The binder, a nanobody, covered one face of the β-sheet of the bacterial small ribosomal subunit protein bS6, along with adjoining loop residues. This surface had a core of aliphatic and aromatic side chains, bordered by acidic and basic ones. All structures were computed, and every change in binding was judged by prediction rather than by experiment.

Target sequence: MRKYETVFIVNPDLDDEATEAVVEKILDTINNTKGEVVKADKWGTKKLAYEVQDYKAGYYTVVNFKGEAETVDELERVYRITDTILKFLILKDEE

Starting nanobody: DVQLQASGGGSVQAGGSLRLSCVASQNISDFLVLGWYRQVPGSQRERVALIIFDVPNYAGSVEGRFTISRDNAKNSIYLQMNNLKPEDSAVYYCRAGRERIYWGQGTQVTVSS

The predicted pose of the binder on its target:
């Protein structure tokens, strides 16, 4: 397994329950593809430096995980098709 | 590869200030995740402050006392630490991410009461 960090921004207009569901969907994607969530940091709603899809704010979550190539591929796919995710980044962490 | 060189640590009395610097070996303007972690011996590294998509975020224990900044012209990331407390004593590591995360060497901060 290889170490990764992912950051994603959720639509700030969702209520708490809907926001948590989006975050859980991302964590489940990792766990269901031979990955392992190490840590999930929920930063909450932050003002954006620039508008993203006409939003001026977003709910930030940072996740550290371990996974395989298939983990990252599926995570990218899920990010691209999940309309409530405004922006994301996946970074390889060391090694 | 990108190399990060952290500096500015030292010993200071409680209530004092320090400014940490982290110089990158290449341009950092396209780095989207960058900031500072710290580690006390026997513990995992903990987040202190990160700039993500140009938005700073701080651990609750340092909010209002620490300020993260970047200077792209100097390829540098800074951490201004004010009103330091003994609990802030740790090795501080800078990091920066583009396609992957690059870590700097630590710089020791020691705060005496």
């Amino acid at each position: 397994m290889r170490k990764y960090e992912t950051v994603f921004i959720v639509n700030p207009d969702l209520d708490d329950e809907a926001t948590e569901a989006v975050v859980e969907k991302i964590l489940d994607t990792i766990n269901n593809t031979k990955g392992e969530v190490v840590k999930a940091d929920k930063w909450g709603t932050k003002k954006l430096a620039y508008e993203v899809q006409d939003y001026k704010a977003g709910y930030y979550t940072v996740v550290n995980f371990k996974g395989e190539a298939e983990t990252v591929d599926e995570l990218e796919r899920v990010y691209r098709i999940t309309d409530t995710i405004l922006k994301f980044l996946i970074l390889k962490d060391e090694e | 590869d990108v190399q990060l060189q952290a500096s500015g640590g030292g010993s200071v009395q409680a209530g004092g200030s320090l400014r940490l610097s982290c110089v990158a070996s290449q341009n950092i303007s396209d780095f989207l995740v960058l900031g500072w972690y710290r580690q006390v011996p026997g513990s995992q590294r903990e987040r202190v402050a990160l700039i993500i998509f140009d938005v700073p975020n701080y651990a609750g224990s340092v909010e209002g006392r620490f300020t993260i900044s970047r200077d792209n012209a100097k390829n540098s990331i800074y951490l201004q630490m004010n009103n330091l407390k003994p609990e802030d004593s740790a090795v501080y590591y800078c990091r920066a991410g583009r396609e992957r995360i690059y870590w700097g060497q630590g710089t020791q901060v020691t705060v005496s009461s």

Residues are numbered sequentially along each chain, not by an antibody scheme. At the start, the binder's CDR2 lay over the target's Val7, Ile9, Trp43 and Tyr60, CDR1 touched Leu89 and Leu91, and CDR3 ran along the strand carrying Lys92. Every swap was made in the binder, on the best design so far, called the parent sequence here.

Ile52Val, in CDR2, ranked better and became the parent sequence. Valine kept isoleucine's contacts with the target's Val7, Trp43 and Tyr60. With the partners unchanged, the gain was not obvious from the contacts, though losing a methyl group may have eased a tight fit.

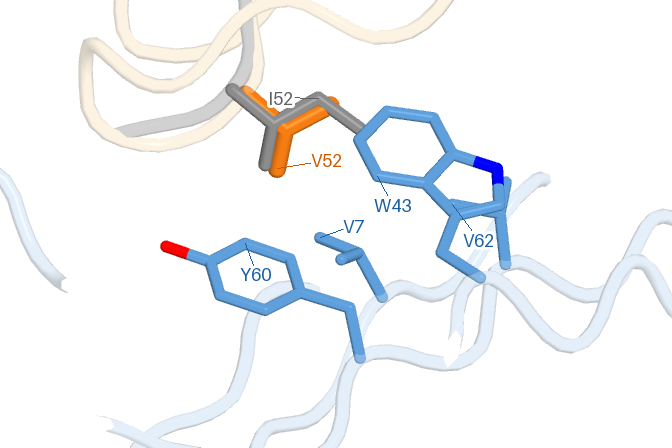
Ile52Val, with the old side chain in gray, the new one in orange and the target's Val7, Trp43, Tyr60 and Val62 in blue. Throughout, dashed lines are the polar contacts of just the one model drawn; a bond that most other predictions lack is treated as absent in the text.

Phe53Ile + Asn57Ser left predicted binding unchanged, and the parent sequence stayed. Isoleucine still lay against the target's Lys87 and Leu89 but no longer reached Ile9, while serine kept asparagine's contact with Trp43. These two smaller CDR2 side chains were tolerated together.

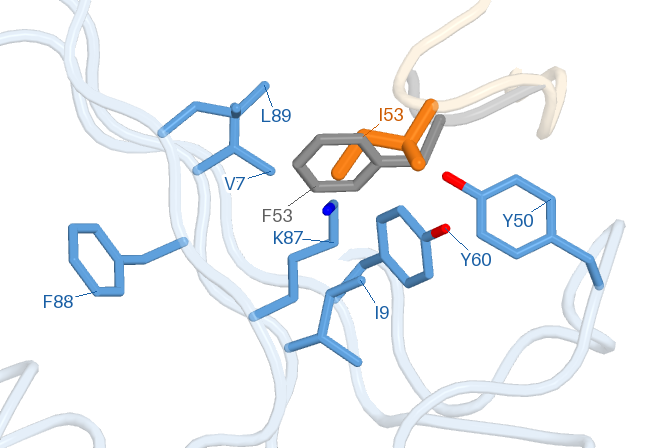
Phe53Ile near the target's Ile9, Lys87 and Leu89.

Arg100Lys, in CDR3, ranked about the same and was not kept. Like arginine, lysine rested against the target's Lys92, and it also reached Glu94 to form a salt bridge. An exposed ion pair competes with water, which may explain why it brought no benefit.

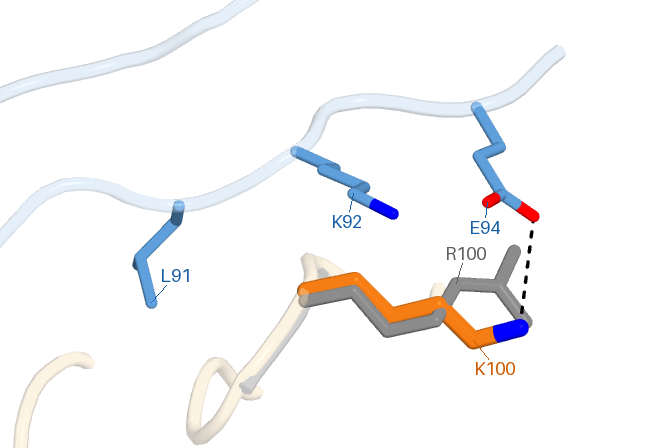
Arg100Lys beside the target's Lys92 and Glu94.

Phe53Tyr + Asn57Tyr was predicted to bind much more weakly and was dropped. Tyr53 retained the ring's contacts with the target's Ile9, Lys87 and Leu89 and added a hydrogen bond to the Phe88 backbone, while Tyr57 stayed against Trp43. The binder's Tyr37 and Arg47 also picked up the target's Glu5. These contacts did not explain the loss, and neither swap could be blamed alone.

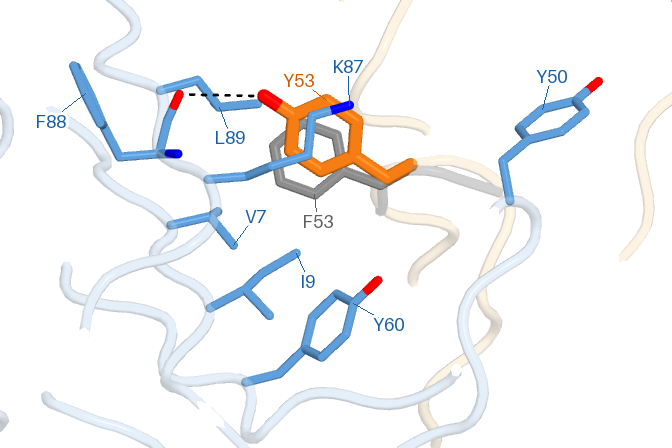
Phe53Tyr among the target's Ile9, Lys87, Phe88 and Leu89.

Ile101Lys ranked far worse. This CDR3 isoleucine had packed against the target's Glu5, Leu91 and Asp93 while its backbone hydrogen-bonded to that of Lys92. Lysine kept the backbone pairing, extended it to Glu94 and formed a salt bridge with Glu5, but lost the packing on Asp93, and the binder's Arg100 came off Lys92. A flexible, charged side chain was probably a poor substitute for a compact nonpolar one beside Leu91.

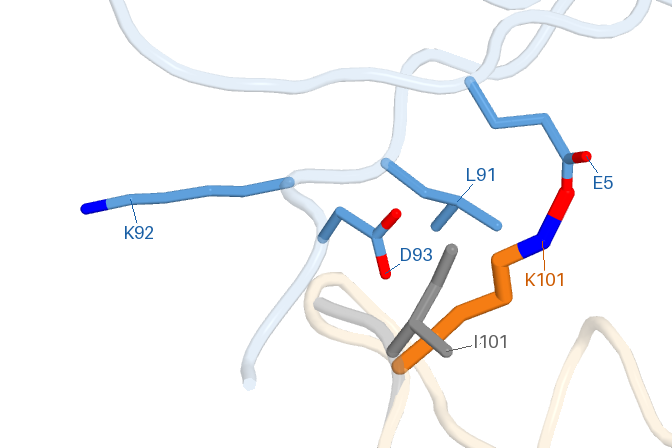
Ile101Lys with the target's Glu5, Leu91, Lys92 and Asp93.

Val33Gly + Arg95Ile was computed to be unfavorable. Val33 in CDR1 had touched the target's Leu91, and Arg95 in CDR3 had paired with Glu5, whereas neither replacement held a steady contact. The binder's Tyr37 and Arg47 engaged Glu5 instead, apparently without making up the difference. Either loss, or both, could have been responsible.

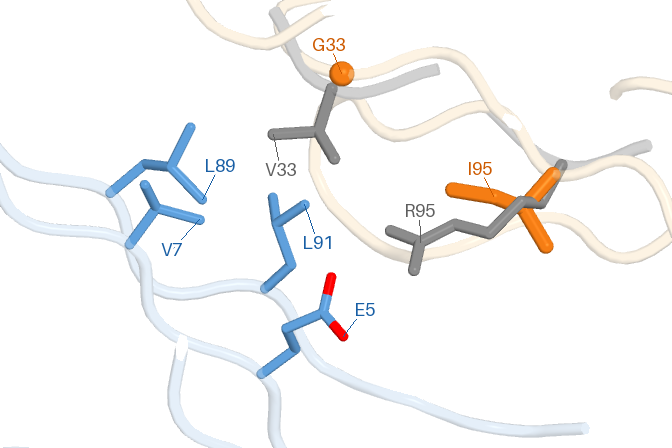
Val33Gly and Arg95Ile opposite the target's Glu5, Val7, Leu89 and Leu91.

With Ile101Gln, predicted binding was reduced. Glutamine made backbone hydrogen bonds to the target's Lys92 and Glu94, but of isoleucine's packing partners it retained only Leu91. Over in CDR2, Val52 lost the target's Trp43 and Val55 lost Tyr60. A neutral polar residue thus also fell short, suggesting that isoleucine's shape and hydrophobicity mattered.

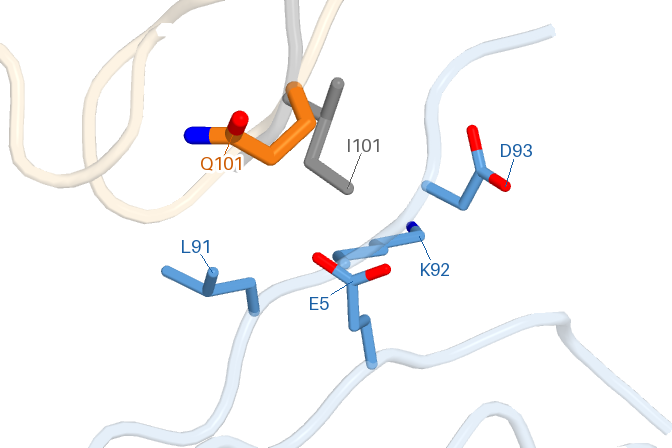
Ile101Gln with the target's Glu5, Leu91, Lys92 and Asp93.

Asn57Gln ranked worse. The longer amide still touched the target's Trp43 and now reached Lys46, but the binder's Val52 lost Val7 and Val55 lost Tyr60. The extra length may have nudged CDR2 off its hydrophobic seat.

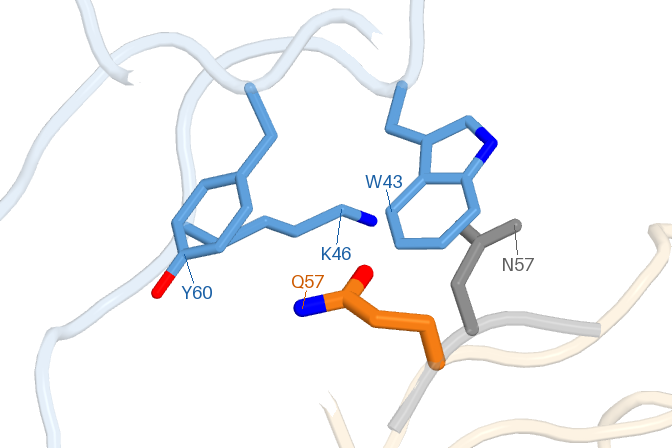
Asn57Gln near the target's Trp43, Lys46 and Tyr60.

Arg100Ile was predicted to bind more tightly and joined Val52 in the parent sequence. Arginine had lain against the target's Lys92, whereas isoleucine packed against Glu94. Removing a positive charge near Lys92 may have helped, and a β-branched residue suits an extended backbone. Both ideas fit the earlier lysine, which reached Glu94 too but offered neither advantage.

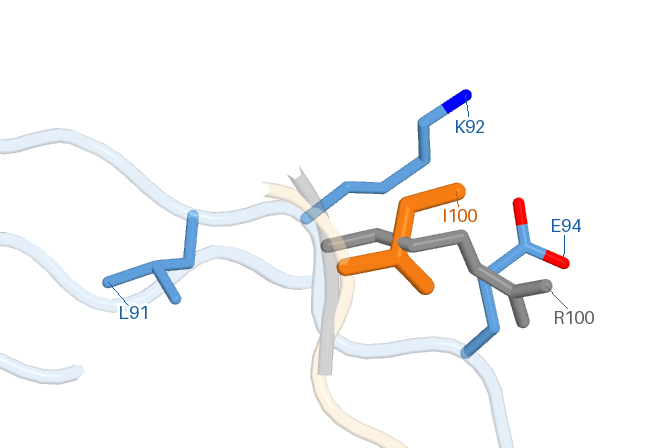
Arg100Ile beside the target's Leu91, Lys92 and Glu94.

Phe53Met made no real difference to predicted binding and was set aside. Methionine reached the same target residues as phenylalanine: Ile9, Lys87 and Leu89. A flexible nonpolar chain could apparently cover this patch as well as the ring did.

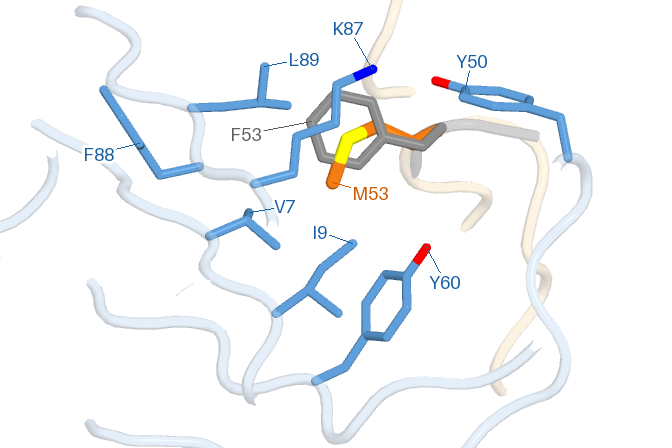
Phe53Met against the target's Ile9, Lys87 and Leu89.

Asn57Tyr, this time alone, was predicted to bind worse. In the current parent sequence, asparagine touched both Trp43 and Lys46 of the target, and tyrosine kept only Trp43. Together with the glutamine result, this suggested that the site preferred a short side chain. Tyr57 may therefore have contributed to the loss in the double tyrosine mutant.

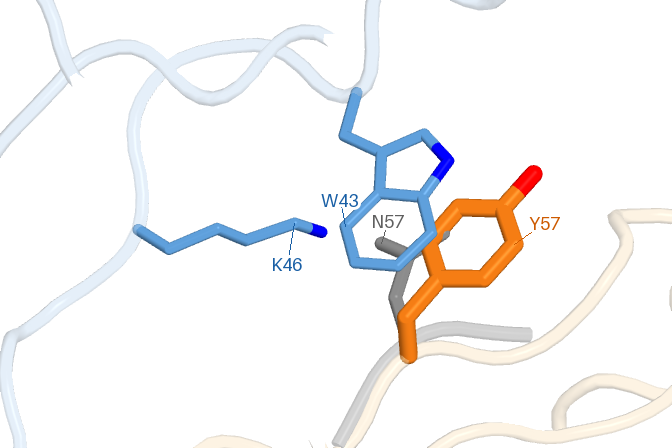
Asn57Tyr next to the target's Trp43 and Lys46.

Phe53Trp + Asn57Asp improved predicted binding, and both swaps were carried forward. The larger indole kept the target's Ile9, Lys87 and Leu89 and spread onto Val7, Tyr60 and Phe88. Aspartate, about the size of asparagine, held Trp43 and Lys46 and formed a salt bridge with the lysine. Between them, the binder's Asp54 gained a hydrogen bond to the target's Tyr50, and the Pro56 backbone gained one to Lys46. CDR2 looked more fully seated, although this mutant could not divide the credit.

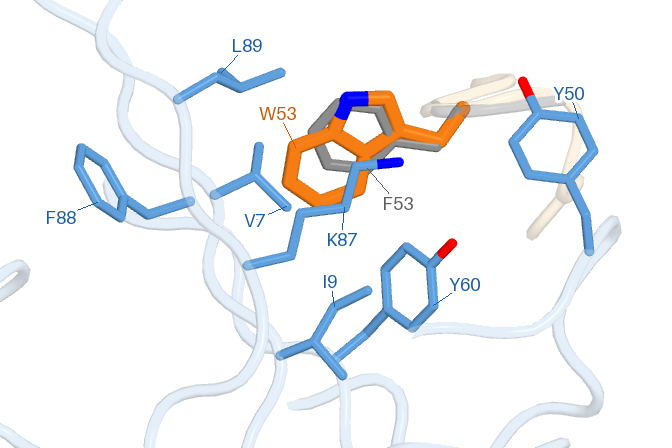
Phe53Trp among the target's Val7, Ile9, Tyr60, Lys87, Phe88 and Leu89.

Asp57Asn + Arg95Lys ranked level with the new parent sequence, which was retained. Asparagine kept the target's Trp43 but lost Lys46, and the binder's Pro56 lost its hydrogen bond as well. Lys95 preserved the salt bridge to Glu5. Unless the two swaps offset each other, the Lys46 salt bridge was dispensable, which pointed to Trp53 as the likelier source of the preceding gain.

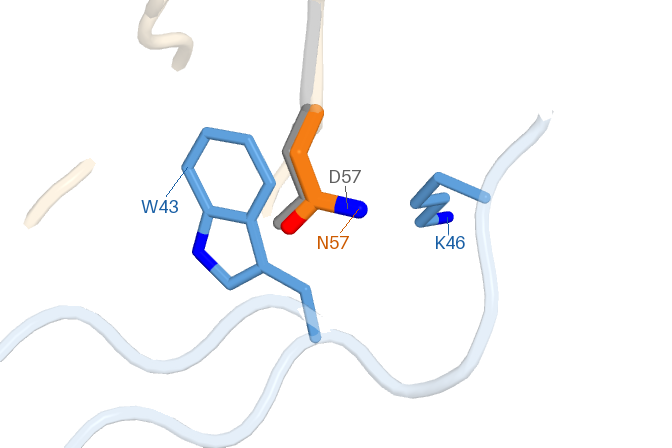
Asp57Asn by the target's Trp43 and Lys46.

Pro56Asp was computed to be neutral and was not adopted. This CDR2 position bonded to the target's Lys46 through its backbone, and aspartate did so just as proline had. The side chain seemed to matter little.

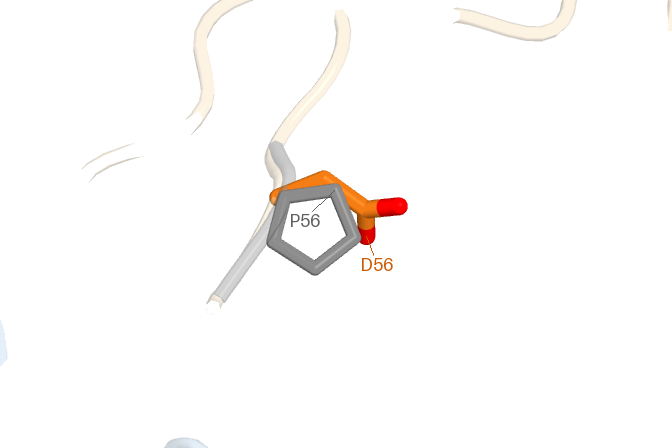
Pro56Asp, with no target residue near enough to be drawn.

For Val55Tyr, predicted binding was sharply reduced. Valine had nestled among the target's Lys46, Leu48 and Tyr60, while tyrosine touched only Lys46 and Lys47. The binder's Val52 also lost both its packing and a backbone hydrogen bond with Tyr60, and Asp54 lost Tyr50. The ring was probably too large for the recess and disturbed the neighboring part of CDR2.

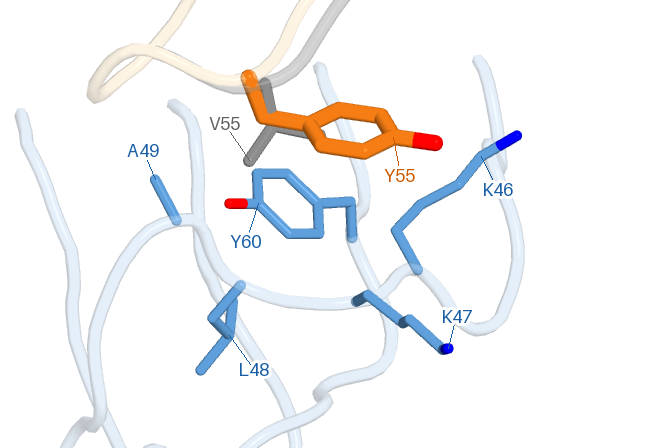
Val55Tyr near the target's Lys46, Lys47, Leu48 and Tyr60.

Val52Leu ranked far worse. Leucine still touched the target's Val7 and Trp43, but it gave up the packing and backbone hydrogen bond with Tyr60, and the bond from the binder's Pro56 to Lys46 disappeared. Since its isomer isoleucine had reached Tyr60, shape seemed to count as well as size, with leucine branching farther out where room was likely scarce.

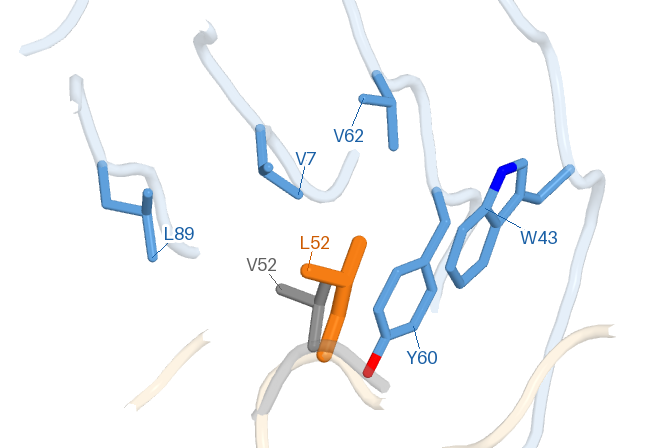
Val52Leu facing the target's Val7, Trp43 and Tyr60.

Trp53Ser + Glu99Ile was computed to be strongly unfavorable. In place of tryptophan's broad footprint, serine only grazed the target's Lys87. In CDR3, Ile99 had no stable contact where glutamate had paired backbone to backbone with Lys92. The nanobody shifted on the target, and CDR2 lost its hydrogen bonds to Tyr60, Tyr50 and Lys46. Uncovering the hydrophobic patch was a plausible cause, but both loops had been altered at once.

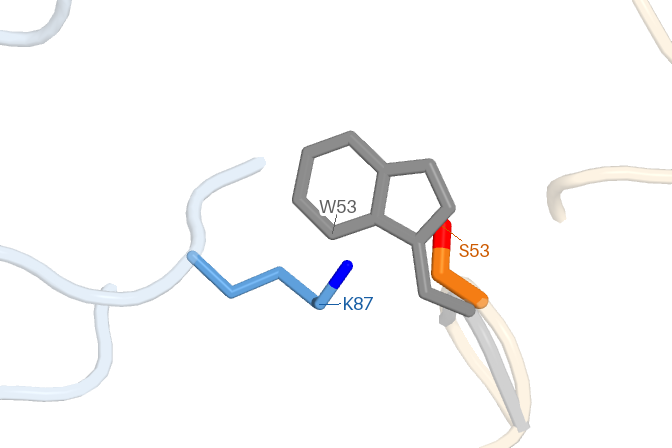
Trp53Ser near the target's Lys87, with the old binder laid onto the new pose.

Val52Ala left predicted binding essentially unchanged, so valine stayed. Alanine no longer reached the target's Val7 but kept Trp43, Tyr60 and the backbone hydrogen bond, and the binder's Val33 gained Leu89. Across the residues tried at position 52, letting the backbone sit close to Tyr60 appeared to matter more than filling the space.

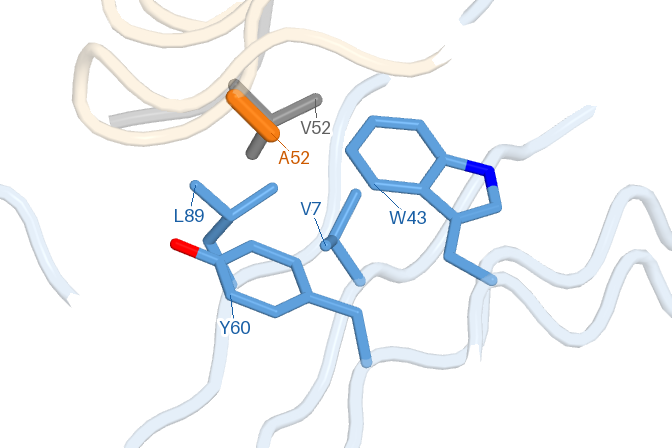
Val52Ala facing the target's Val7, Trp43 and Tyr60.

Ile101Pro was predicted to bind far worse. Proline touched only the target's Lys92, giving up the packing on Glu5, Leu91 and Asp93 as well as the backbone hydrogen bond. It has no amide hydrogen to donate and probably disrupted the pairing of CDR3 with the target strand. The binder's Arg45 also lost a salt bridge to Glu95, and CDR2 lost its hydrogen bonds to Tyr50 and Lys46.

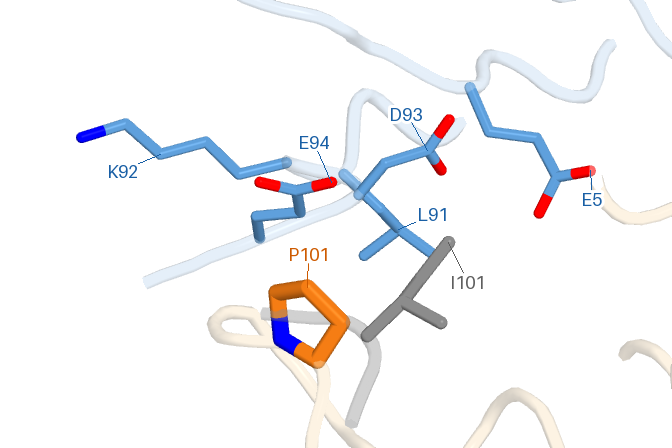
Ile101Pro along the target's Leu91, Lys92, Asp93 and Glu94, with Glu5 nearby.

The best design overall carried Ile52Val + Phe53Trp + Asn57Asp + Arg100Ile. It ranked far better than the start, and its interface was modelled with confidence.

Final nanobody: DVQLQASGGGSVQAGGSLRLSCVASQNISDFLVLGWYRQVPGSQRERVALIVWDVPDYAGSVEGRFTISRDNAKNSIYLQMNNLKPEDSAVYYCRAGREIIYWGQGTQVTVSS

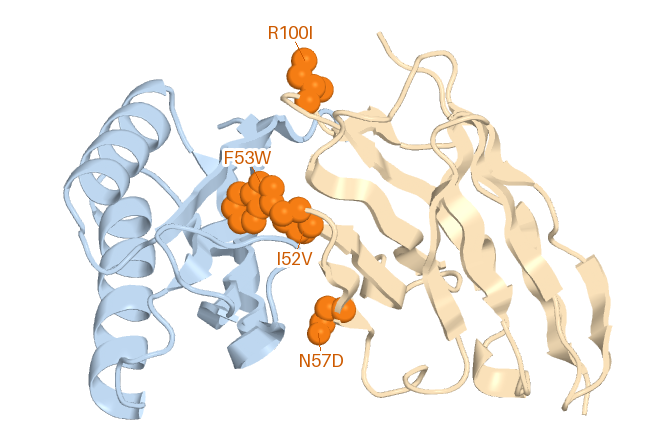
The final complex, with the target in pale blue, the binder in pale orange and the side chains that differ from the start as orange spheres.

For this target, the predictions favored a closely fitted CDR2 and a strand-like CDR3. In CDR2, that meant valine or alanine at 52 against the target's Trp43 and Tyr60, a sizable nonpolar residue at 53 over Ile9, Lys87 and Leu89 (tryptophan in the best design), valine at 55 beside Leu48, and a short polar residue such as aspartate or asparagine at 57. In CDR3, they favored isoleucine at both 100 and 101, with the backbone free to pair with the target's Lys92. Keeping the binder's Val33 on Leu91 and a positive charge at 95 opposite Glu5 looked prudent, although the two were only removed together. They disfavored leucine at 52, tyrosine at 55, long or bulky residues at 57, and lysine, glutamine or proline at 101. An added salt bridge or hydrogen bond was not, by itself, a reliable route to tighter predicted binding.